Tuning an antibody against a DUF427 protein

The target is a DUF427 domain-containing protein from the bacterium Kordiimonas. The binding site spans several strands and their neighboring loops, mixing hydrophobic patches with polar and charged side chains. The binder is an antibody Fv with a heavy chain (HC) and a light chain (LC), each numbered sequentially. Nothing here is measured: both the structures and the effects on binding come from a prediction model.

Target sequence: MPVKHNNETVNGPGYAKNPDHQVNCENVTIDIKVSAAGVLLSRAQNAILLTETGYSPQYYVPRSAINFDALKEISLSTYCPFKGQARYWAIKDDEEDTPVLWGYDDPYLEVKQLSACAAFYTDRVEFRVTE

Starting design: VH: EVQLVESGGGLMRPGGSLKLSCAASGFDFSSSEMSWVRQTPEKRLEWVAYIFVLERVKYYADTEKGRFTISRDNAKNTLYLQLSSLKIEDTAMYYCVRIQGNRGARLYWGQGTSVTVSS VL: DIKMTQSPSSMYASLGERVTFTCKASQDIFFGLSWFQQRPGKSPKTLIYRASSLMDGVPSRFSGSGSGQDYSLTISSLEYEDMGVYFCLQNDMLPWTFGGGTKLELK

Backbone model:
Amino acid sequence: MPVKHNNETVNGPGYAKNPDHQVNCENVTIDIKVSAAGVLLSRAQNAILLTETGYSPQYYVPRSAINFDALKEISLSTYCPFKGQARYWAIKDDEEDTPVLWGYDDPYLEVKQLSACAAFYTDRVEFRVTE
Amino acid sequence: EVQLVESGGGLMRPGGSLKLSCAASGFDFSSSEMSWVRQTPEKRLEWVAYIFVLERVKYYADTEKGRFTISRDNAKNTLYLQLSSLKIEDTAMYYCVRIQGNRGARLYWGQGTSVTVSS
Amino acid sequence: DIKMTQSPSSMYASLGERVTFTCKASQDIFFGLSWFQQRPGKSPKTLIYRASSLMDGVPSRFSGSGSGQDYSLTISSLEYEDMGVYFCLQNDMLPWTFGGGTKLELK
Repeated sequence: MPVKHNNETVNGPGYAKNPDHQVNCENVTIDIKVSAAGVLLSRAQNAILLTETGYSPQYYVPRSAINFDALKEISLSTYCPFKGQARYWAIKDDEEDTPVLWGYDDPYLEVKQLSACAAFYTDRVEFRVTE
Repeated sequence: EVQLVESGGGLMRPGGSLKLSCAASGFDFSSSEMSWVRQTPEKRLEWVAYIFVLERVKYYADTEKGRFTISRDNAKNTLYLQLSSLKIEDTAMYYCVRIQGNRGARLYWGQGTSVTVSS
Repeated sequence: DIKMTQSPSSMYASLGERVTFTCKASQDIFFGLSWFQQRPGKSPKTLIYRASSLMDGVPSRFSGSGSGQDYSLTISSLEYEDMGVYFCLQNDMLPWTFGGGTKLELK
């Protein structure tokens, strides 16, 4: 019985305090391969390149290109006033539940494209980019 | 072993130009974000420039805007910094830095190359 | 820009002492803090990333802690090889900004 809302028509509230903040989502053709301990976690031929004021760029990989059978959702959740509520995944057999992937199921209007994607912690997996 | 070896530094007059190089080995250079950081004679550390795995995505410190160009050649595993319109204030040891990870990432430092600008 | 403050510029300690360095950010940096050591005439060497994580090969006598705006680096028992200058860095946001450093000298 949780109340649902759809943020895809809602601007991120963070812009009220930071009106000059910019977030840009660009579709890019790029070969991304992600693995951990010999297990393939993702192979993608495209991604969203997210750029954001004050932060280095971040790839968001299509969820359809992610091997969720090798992952487990964990109870961690965080909030970004520009993107929305994030959920997290760890490697399925990792007893410490170290997050390796995050995503926004209901992102704000400015970044609505992120709903179909997720991003990896690139220092916690083997993350390769090939042009 | 991560190795970062800078070269191309030297003694220049104000208004001159130099191109610094950083030869990288021991890691997947083409999948790594990279940066330049400099250390002044007073030992203050200053971030200079950042480059993403896609070369077209670059950021510069405000004091260097329009004078410096960061670039990379992934086929040669080499990072570059083109310094132009040099000022005395650009005198520093310039370090190539490998970034491993997202925000709060691991940083690996090169050996440094010295740039001296004096009249 | 996020201002990073390290004070004092010098610190004196004896071999075997516990030494603590402090670093204060002008705003929350969300654990995006690194510590690095620079020995005389050498390039910097990262010791700690993400406030508390040890880089590979760094002795376990080094530890990092803190959150929000206030961060610390501790050497549990000082060794002779630990002499040098210690810097903090925030790399949560661009531009990266550095503390002024604290020189560790033998007492």

In the starting model, the second HC binding loop lays Tyr50, Phe52, Val57 and Tyr59 against target Pro57. The third HC loop meets target Gln58, Thr122 and Asp123, while the third LC loop sits on target Gly54 and Tyr55. Each variant is built from and compared with the best design so far, called the reference.

What is your call on HC p.Glu33Leu with HC p.Leu54Val: keep, cut or indifferent? Cut; predicted binding worsens sharply. In the reference, HC Glu33, in the first loop, grazes target Ser56 and Pro57, and HC Leu54 rests against target Ile30 and Tyr59. The variant cannot be placed reliably on the target, so its contacts are unknown. Either the lost charge or valine's shorter reach could be responsible.

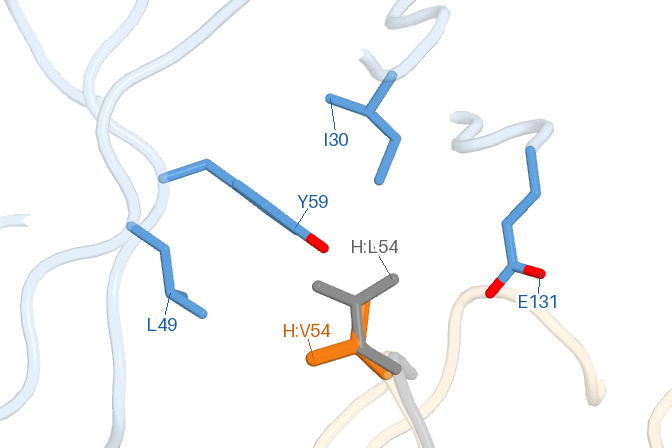
HC p.Leu54Val near target Ile30, Leu49 and Tyr59, with the old side chain in gray, the new one in orange and target residues in blue. Each close-up shows one of several predicted models, with close polar atoms joined by dashes; the description keeps to bonds found in a majority of the models.

What is the expected outcome of HC p.Leu54Tyr with HC p.Tyr59Ser? Probably much weaker binding. These second-loop mutations put a bulky ring where leucine meets target Ile30 and Tyr59, and remove a ring that covers target Pro57. Crowding and lost hydrophobic contact are both plausible, but no trustworthy complex emerges to distinguish them.

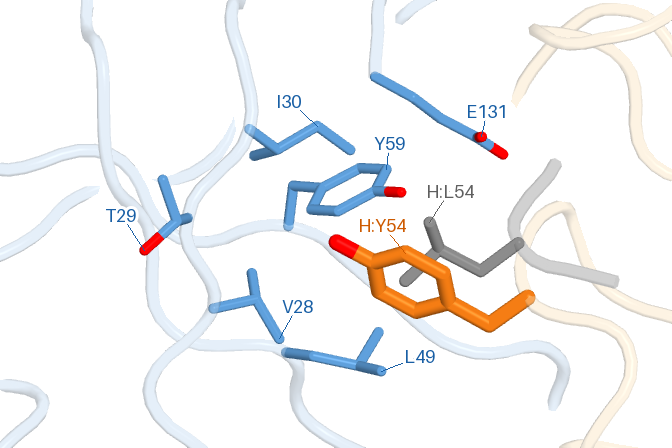
HC p.Leu54Tyr beside target Val28, Ile30, Leu49 and Tyr59.

Does the variant with HC p.Asp28Gly and HC p.Arg103Ser lose affinity? No, predicted affinity is about the same, and the reference stays. Glycine gives up the first-loop salt bridge from HC Asp28 to target Arg128. In the third loop, serine touches target Tyr121 where arginine touched Tyr55, and HC Asn102 settles against target Gln58. Either the lost contacts matter little or the new ones offset them.

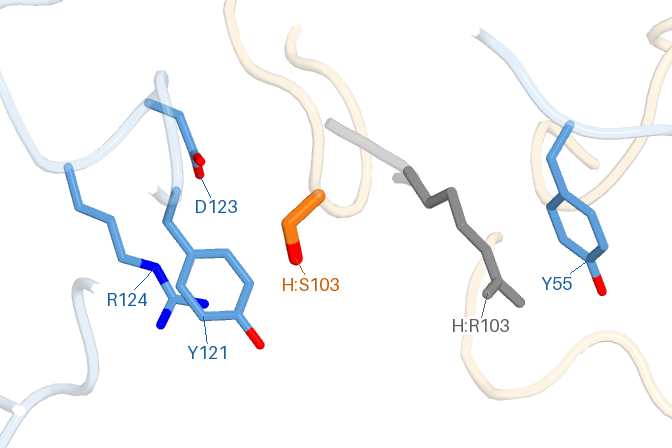
HC p.Arg103Ser with target Tyr55, Tyr121, Asp123 and Arg124.

Would HC p.Tyr50Val with LC p.Leu94Val bind better or worse than the reference? Far worse, the model predicts. HC Tyr50 lies against target Ser56 and Pro57, a contact that a short valine may be unable to make. LC Leu94 shares a backbone hydrogen bond with target Gly54, which valine could in principle retain. That casts suspicion on the missing ring, though the variant's placement is too uncertain to confirm it.

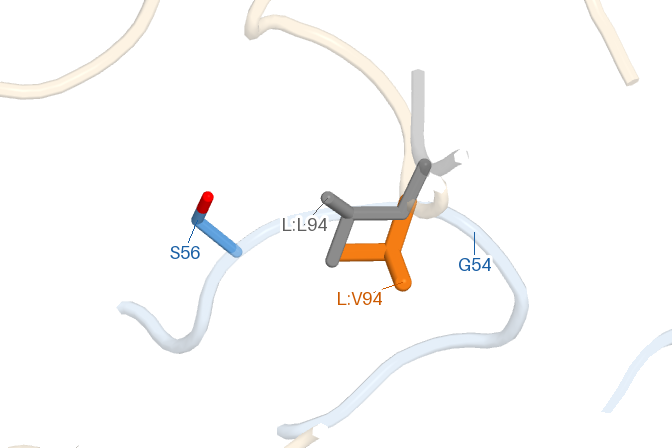
LC p.Leu94Val next to target Gly54 and Ser56.

Does pairing HC p.Tyr50Phe with HC p.Gly101Glu gain or lose affinity? It loses a great deal of predicted affinity and yields no dependable binding arrangement. Phenylalanine preserves the ring that meets target Ser56 and Pro57 but drops its hydroxyl. HC Gly101, in the third loop, brushes target Thr122 and Asp123, so glutamate would bring bulk and negative charge toward an acidic residue. That looks unfavorable, but the hydroxyl may matter too.

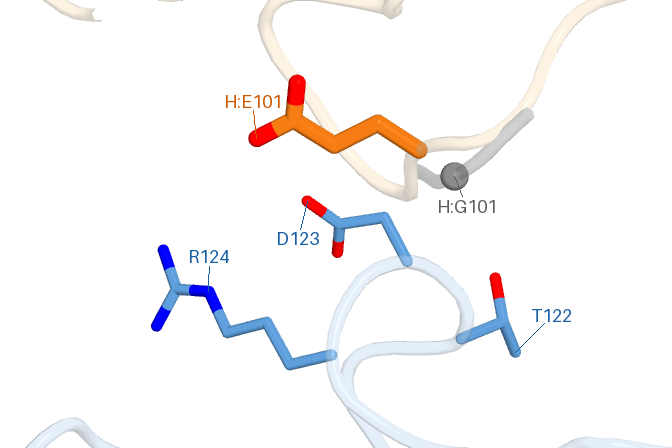
HC p.Gly101Glu near target Thr122, Asp123 and Arg124.

Keep, cut or indifferent for HC p.Asn102Lys with LC p.Leu94Val? Cut; modelled binding worsens. HC Asn102, in the third loop, hydrogen bonds to target Gln58 and Thr122, whereas the longer lysine bonds to target Ser56 and the Pro57 backbone. LC Val94 keeps the backbone bond to target Gly54 and takes over the packing there from LC Met93, while HC Gln100 gains contact with target Asp123. Losing the asparagine's bonds is a likely cost, though the mutations are not separated.

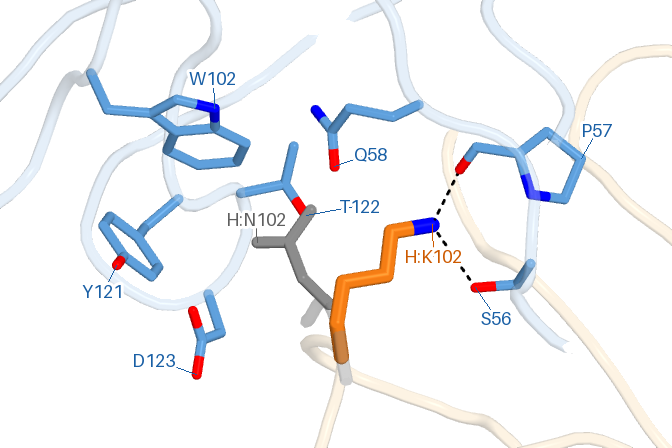
HC p.Asn102Lys among target Ser56, Pro57, Gln58 and Thr122.

What should we expect from HC p.Ala105Ser? Probably improved binding, and this variant becomes the reference. Alanine at this third-loop position has no lasting contact with the target. Serine touches target Asp123 and hydrogen bonds to it, and HC Asn102 also gains packing against target Gln58. A hydroxyl is a good partner for a carboxylate, and here it seems to add a bond with very little extra bulk.

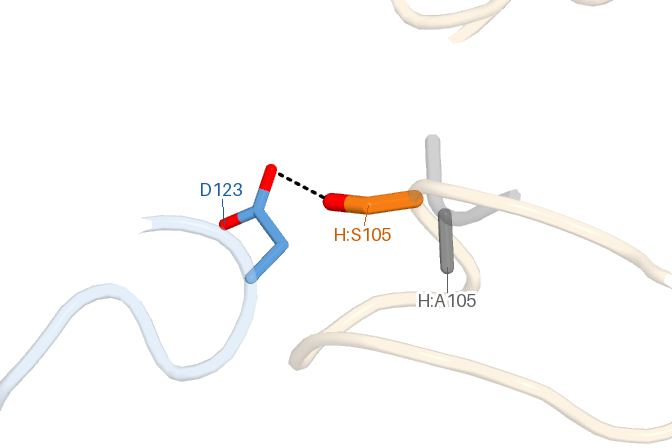
HC p.Ala105Ser beside target Asp123.

Does HC p.Tyr50Ile lose affinity for the target? Yes, and the predicted loss is large. Tyrosine covers target Ser56 and Pro57, but isoleucine holds no consistent contact. HC Phe52 shifts from target Leu49 and Tyr59 toward Ser56, and HC Asn102 loses contact with target Tyr121. New contacts with target Val129 and Gln58 do not make up the difference. As a lone mutation, this suggests that the tyrosine both contacts the target and helps position its neighbors, which hydrophobic character alone cannot do.

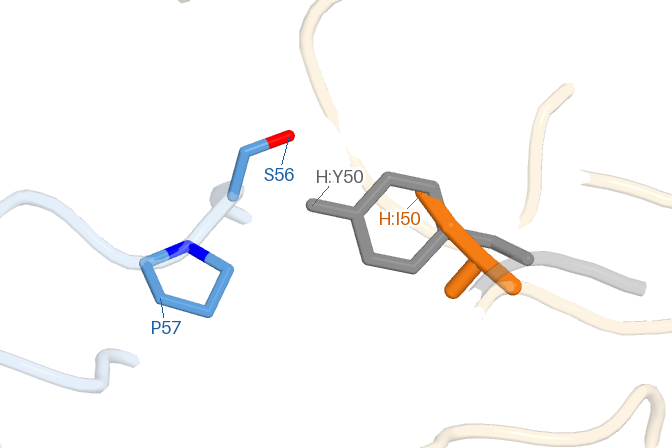
HC p.Tyr50Ile with target Ser56 and Pro57.

Would LC p.Asp92His with LC p.Leu94Phe bind better or worse than the reference? Better, by prediction, and both third-loop mutations are carried forward. Aspartate only skims target Gly54 and Tyr55, whereas histidine rests against Tyr55. Phenylalanine retains the backbone bond to target Gly54 and spreads over Gly54, Tyr55 and Ser56, although HC Tyr50 loses its own contact with that serine. Flat rings appear to suit this target loop, but neither mutation can be credited alone.

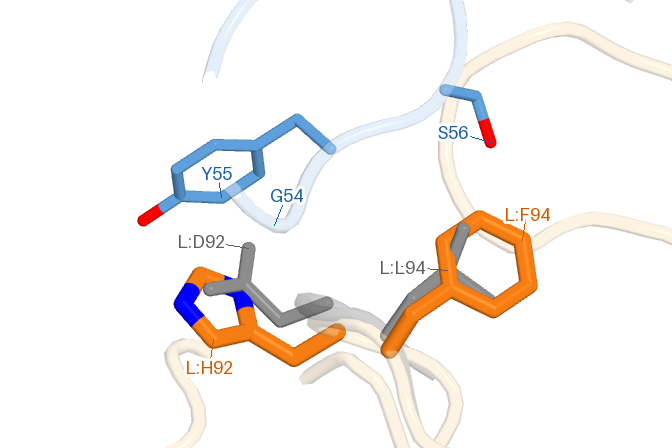
LC p.Leu94Phe and LC p.Asp92His along target Gly54, Tyr55 and Ser56.

Is affinity gained or lost with HC p.Asn102Lys and HC p.Ser105Gly? It is lost, according to the model. Lysine again bonds to target Ser56 and the Pro57 backbone. It still touches target Gln58, but gives up asparagine's hydrogen bonds to Gln58, Phe120 and Thr122. Glycine removes the bond to target Asp123. Other HC residues pick up contacts with target Tyr55 and Ser56, apparently too little to replace this polar network.

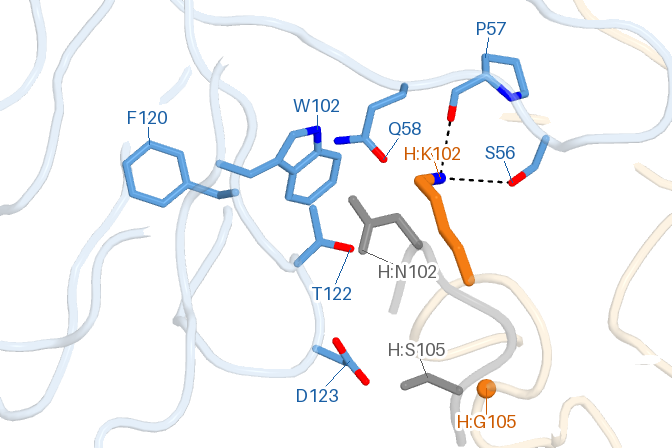
HC p.Asn102Lys and HC p.Ser105Gly with target Ser56, Gln58, Thr122 and Asp123.

What is the call on HC p.Gly101Pro: keep, cut or indifferent? Cut; predicted binding falls steeply, and the model finds no convincing fit. Glycine's light touch on target Thr122 and Asp123 does not explain such a drop. More likely its small size or backbone freedom lets the loop position HC Asn102, and proline's rigid ring prevents that shape.

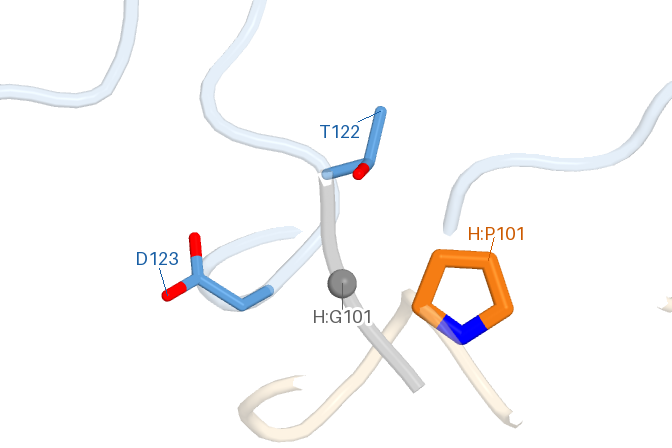
HC p.Gly101Pro near target Thr122 and Asp123.

What is the likely result of HC p.Leu54Phe with HC p.Gly101Thr? Greatly diminished binding is expected, with no reliable structure to inspect. HC Leu54 now lies against target Tyr59 and Glu131, where phenylalanine may be too large. Threonine adds a branched side chain where glycine passes target Thr122 and Asp123. The result fits a need for glycine, though either mutation could contribute.

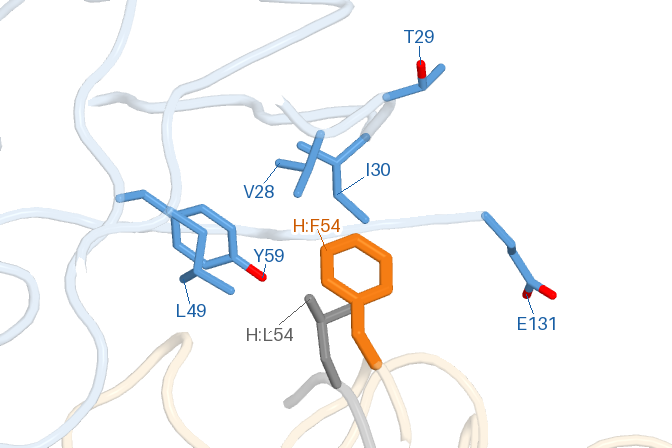
HC p.Leu54Phe beside target Ile30, Leu49, Tyr59 and Glu131.

Does the variant with HC p.Val53Thr and HC p.Leu54Ile lose affinity? No, it gains predicted affinity, and both second-loop mutations join the reference. Valine simply leans on target Tyr59, while the similarly sized threonine hydrogen bonds to it and touches target Val129. Isoleucine keeps leucine's contact with target Tyr59 and exchanges Glu131 for Ile30, a more natural hydrophobic partner. Together they seem to refine the fit without adding volume.

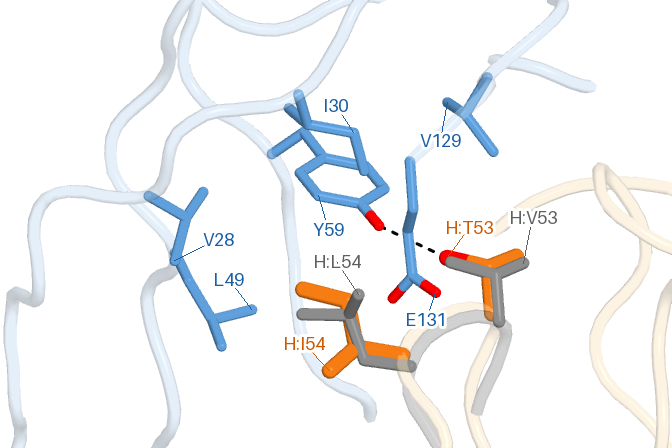
HC p.Leu54Ile and HC p.Val53Thr with target Ile30, Tyr59, Val129 and Glu131.

Would HC p.Asn102Ser bind better or worse than the reference? Worse, in the prediction. Serine keeps a hydrogen bond to target Gln58, and its backbone still bonds to target Thr122. However, it loses asparagine's packing on both, along with the side-chain bonds to target Thr122 and the Phe120 backbone. Polarity alone seems insufficient here: asparagine's amide reaches farther and has separate donor and acceptor groups.

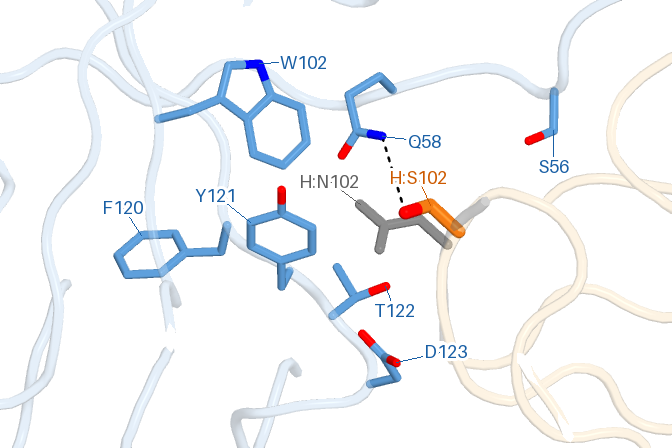
HC p.Asn102Ser among target Gln58, Phe120 and Thr122.

Does combining HC p.Ser31Arg with HC p.Arg103Asn gain or lose affinity? It loses heavily in computed affinity. HC Ser31, in the first loop, bonds to the backbone of target Val129. Arginine bonds to the target Phe127 backbone instead and presses against target Arg128, bringing positive charges together. HC Thr53 loses its hold on target Tyr59 and Val129, and HC Ile54 leaves target Ile30. HC Asn103 keeps the reference's contact with target Tyr121 and adds a bond to Gln58, so repulsion and crowding at HC position 31 are the likelier cause.

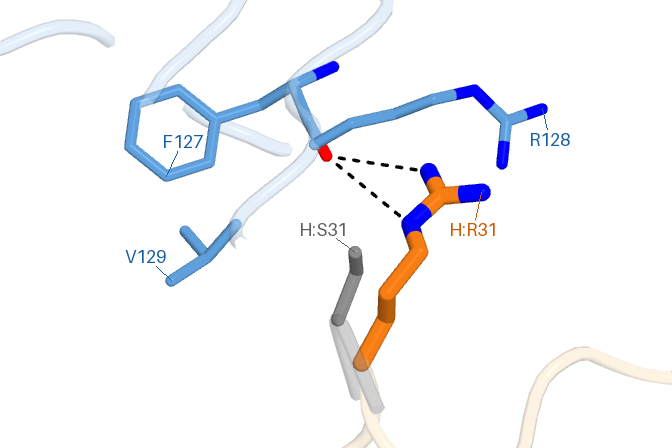
HC p.Ser31Arg next to target Phe127, Arg128 and Val129.

Keep, cut or indifferent for HC p.Tyr50Pro with HC p.Arg103Gln? Cut; expected binding is much worse. Proline loses tyrosine's contact with target Pro57, and HC Tyr59 lets go of that residue too. HC Phe52 again moves from target Leu49 and Tyr59 toward Ser56. Glutamine stays on target Tyr121 and adds target Trp102. Despite this and other new contacts, the resemblance to HC p.Tyr50Ile points to the missing tyrosine.

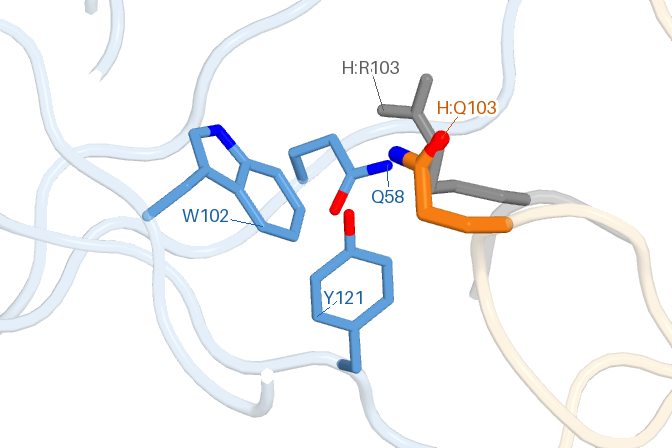
HC p.Arg103Gln with target Gln58, Trp102 and Tyr121.

What outcome is expected for HC p.Ser31Arg with HC p.Arg106Leu? Probably far weaker binding. HC Arg31 again sits against target Arg128 and forfeits serine's bond to the Val129 backbone, while HC Thr53 and Ile54 lose the same contacts as before. In the third loop, leucine's nonpolar side chain cannot replace the bond from HC Arg106 to the backbone of target Asp123. The recurring disruption implicates HC Arg31, although it is never tested alone.

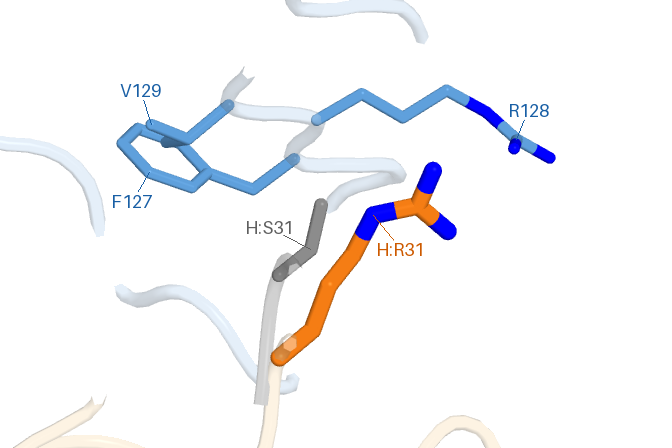
HC p.Ser31Arg alongside target Phe127, Arg128 and Val129.

The best design overall carries HC p.Val53Thr, p.Leu54Ile and p.Ala105Ser, plus LC p.Asp92His and p.Leu94Phe. It is predicted to bind far better than the starting design, and its interface is modelled with confidence.

Final design: VH: EVQLVESGGGLMRPGGSLKLSCAASGFDFSSSEMSWVRQTPEKRLEWVAYIFTIERVKYYADTEKGRFTISRDNAKNTLYLQLSSLKIEDTAMYYCVRIQGNRGSRLYWGQGTSVTVSS VL: DIKMTQSPSSMYASLGERVTFTCKASQDIFFGLSWFQQRPGKSPKTLIYRASSLMDGVPSRFSGSGSGQDYSLTISSLEYEDMGVYFCLQNHMFPWTFGGGTKLELK

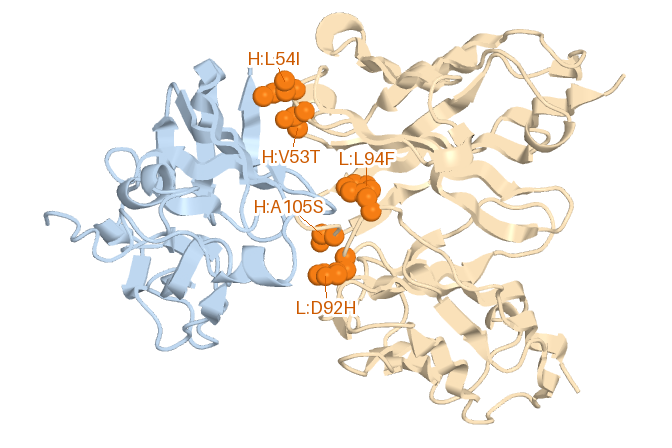
The whole final complex, with the target in pale blue, the binder in pale orange and side chains that differ from the start as orange spheres.

So what does this target want from a binder? The predictions favor aromatic cover over its stretch from Gly54 to Tyr59. HC Tyr50 has the clearest support, with HC Phe52 and Tyr59 joining it around target Pro57. LC His92 and Phe94 are favored as a pair around target Tyr55. Near target Ile30, Tyr59 and Val129, the preferred pair is compact and branched: HC Thr53 for a hydrogen bond and HC Ile54 for hydrophobic contact.

Around target Gln58, Thr122 and Asp123, the predictions favor precisely sized polar groups: an asparagine amide at HC 102 and a serine hydroxyl at HC 105, with glycine kept at HC 101. HC Asp28 and Arg103 look more negotiable. The changes to avoid are replacing HC Tyr50, Gly101 or Asn102 and, on the weaker evidence of paired mutations, putting an aromatic ring at HC 54 or a long, positive side chain at HC 31 beside target Arg128.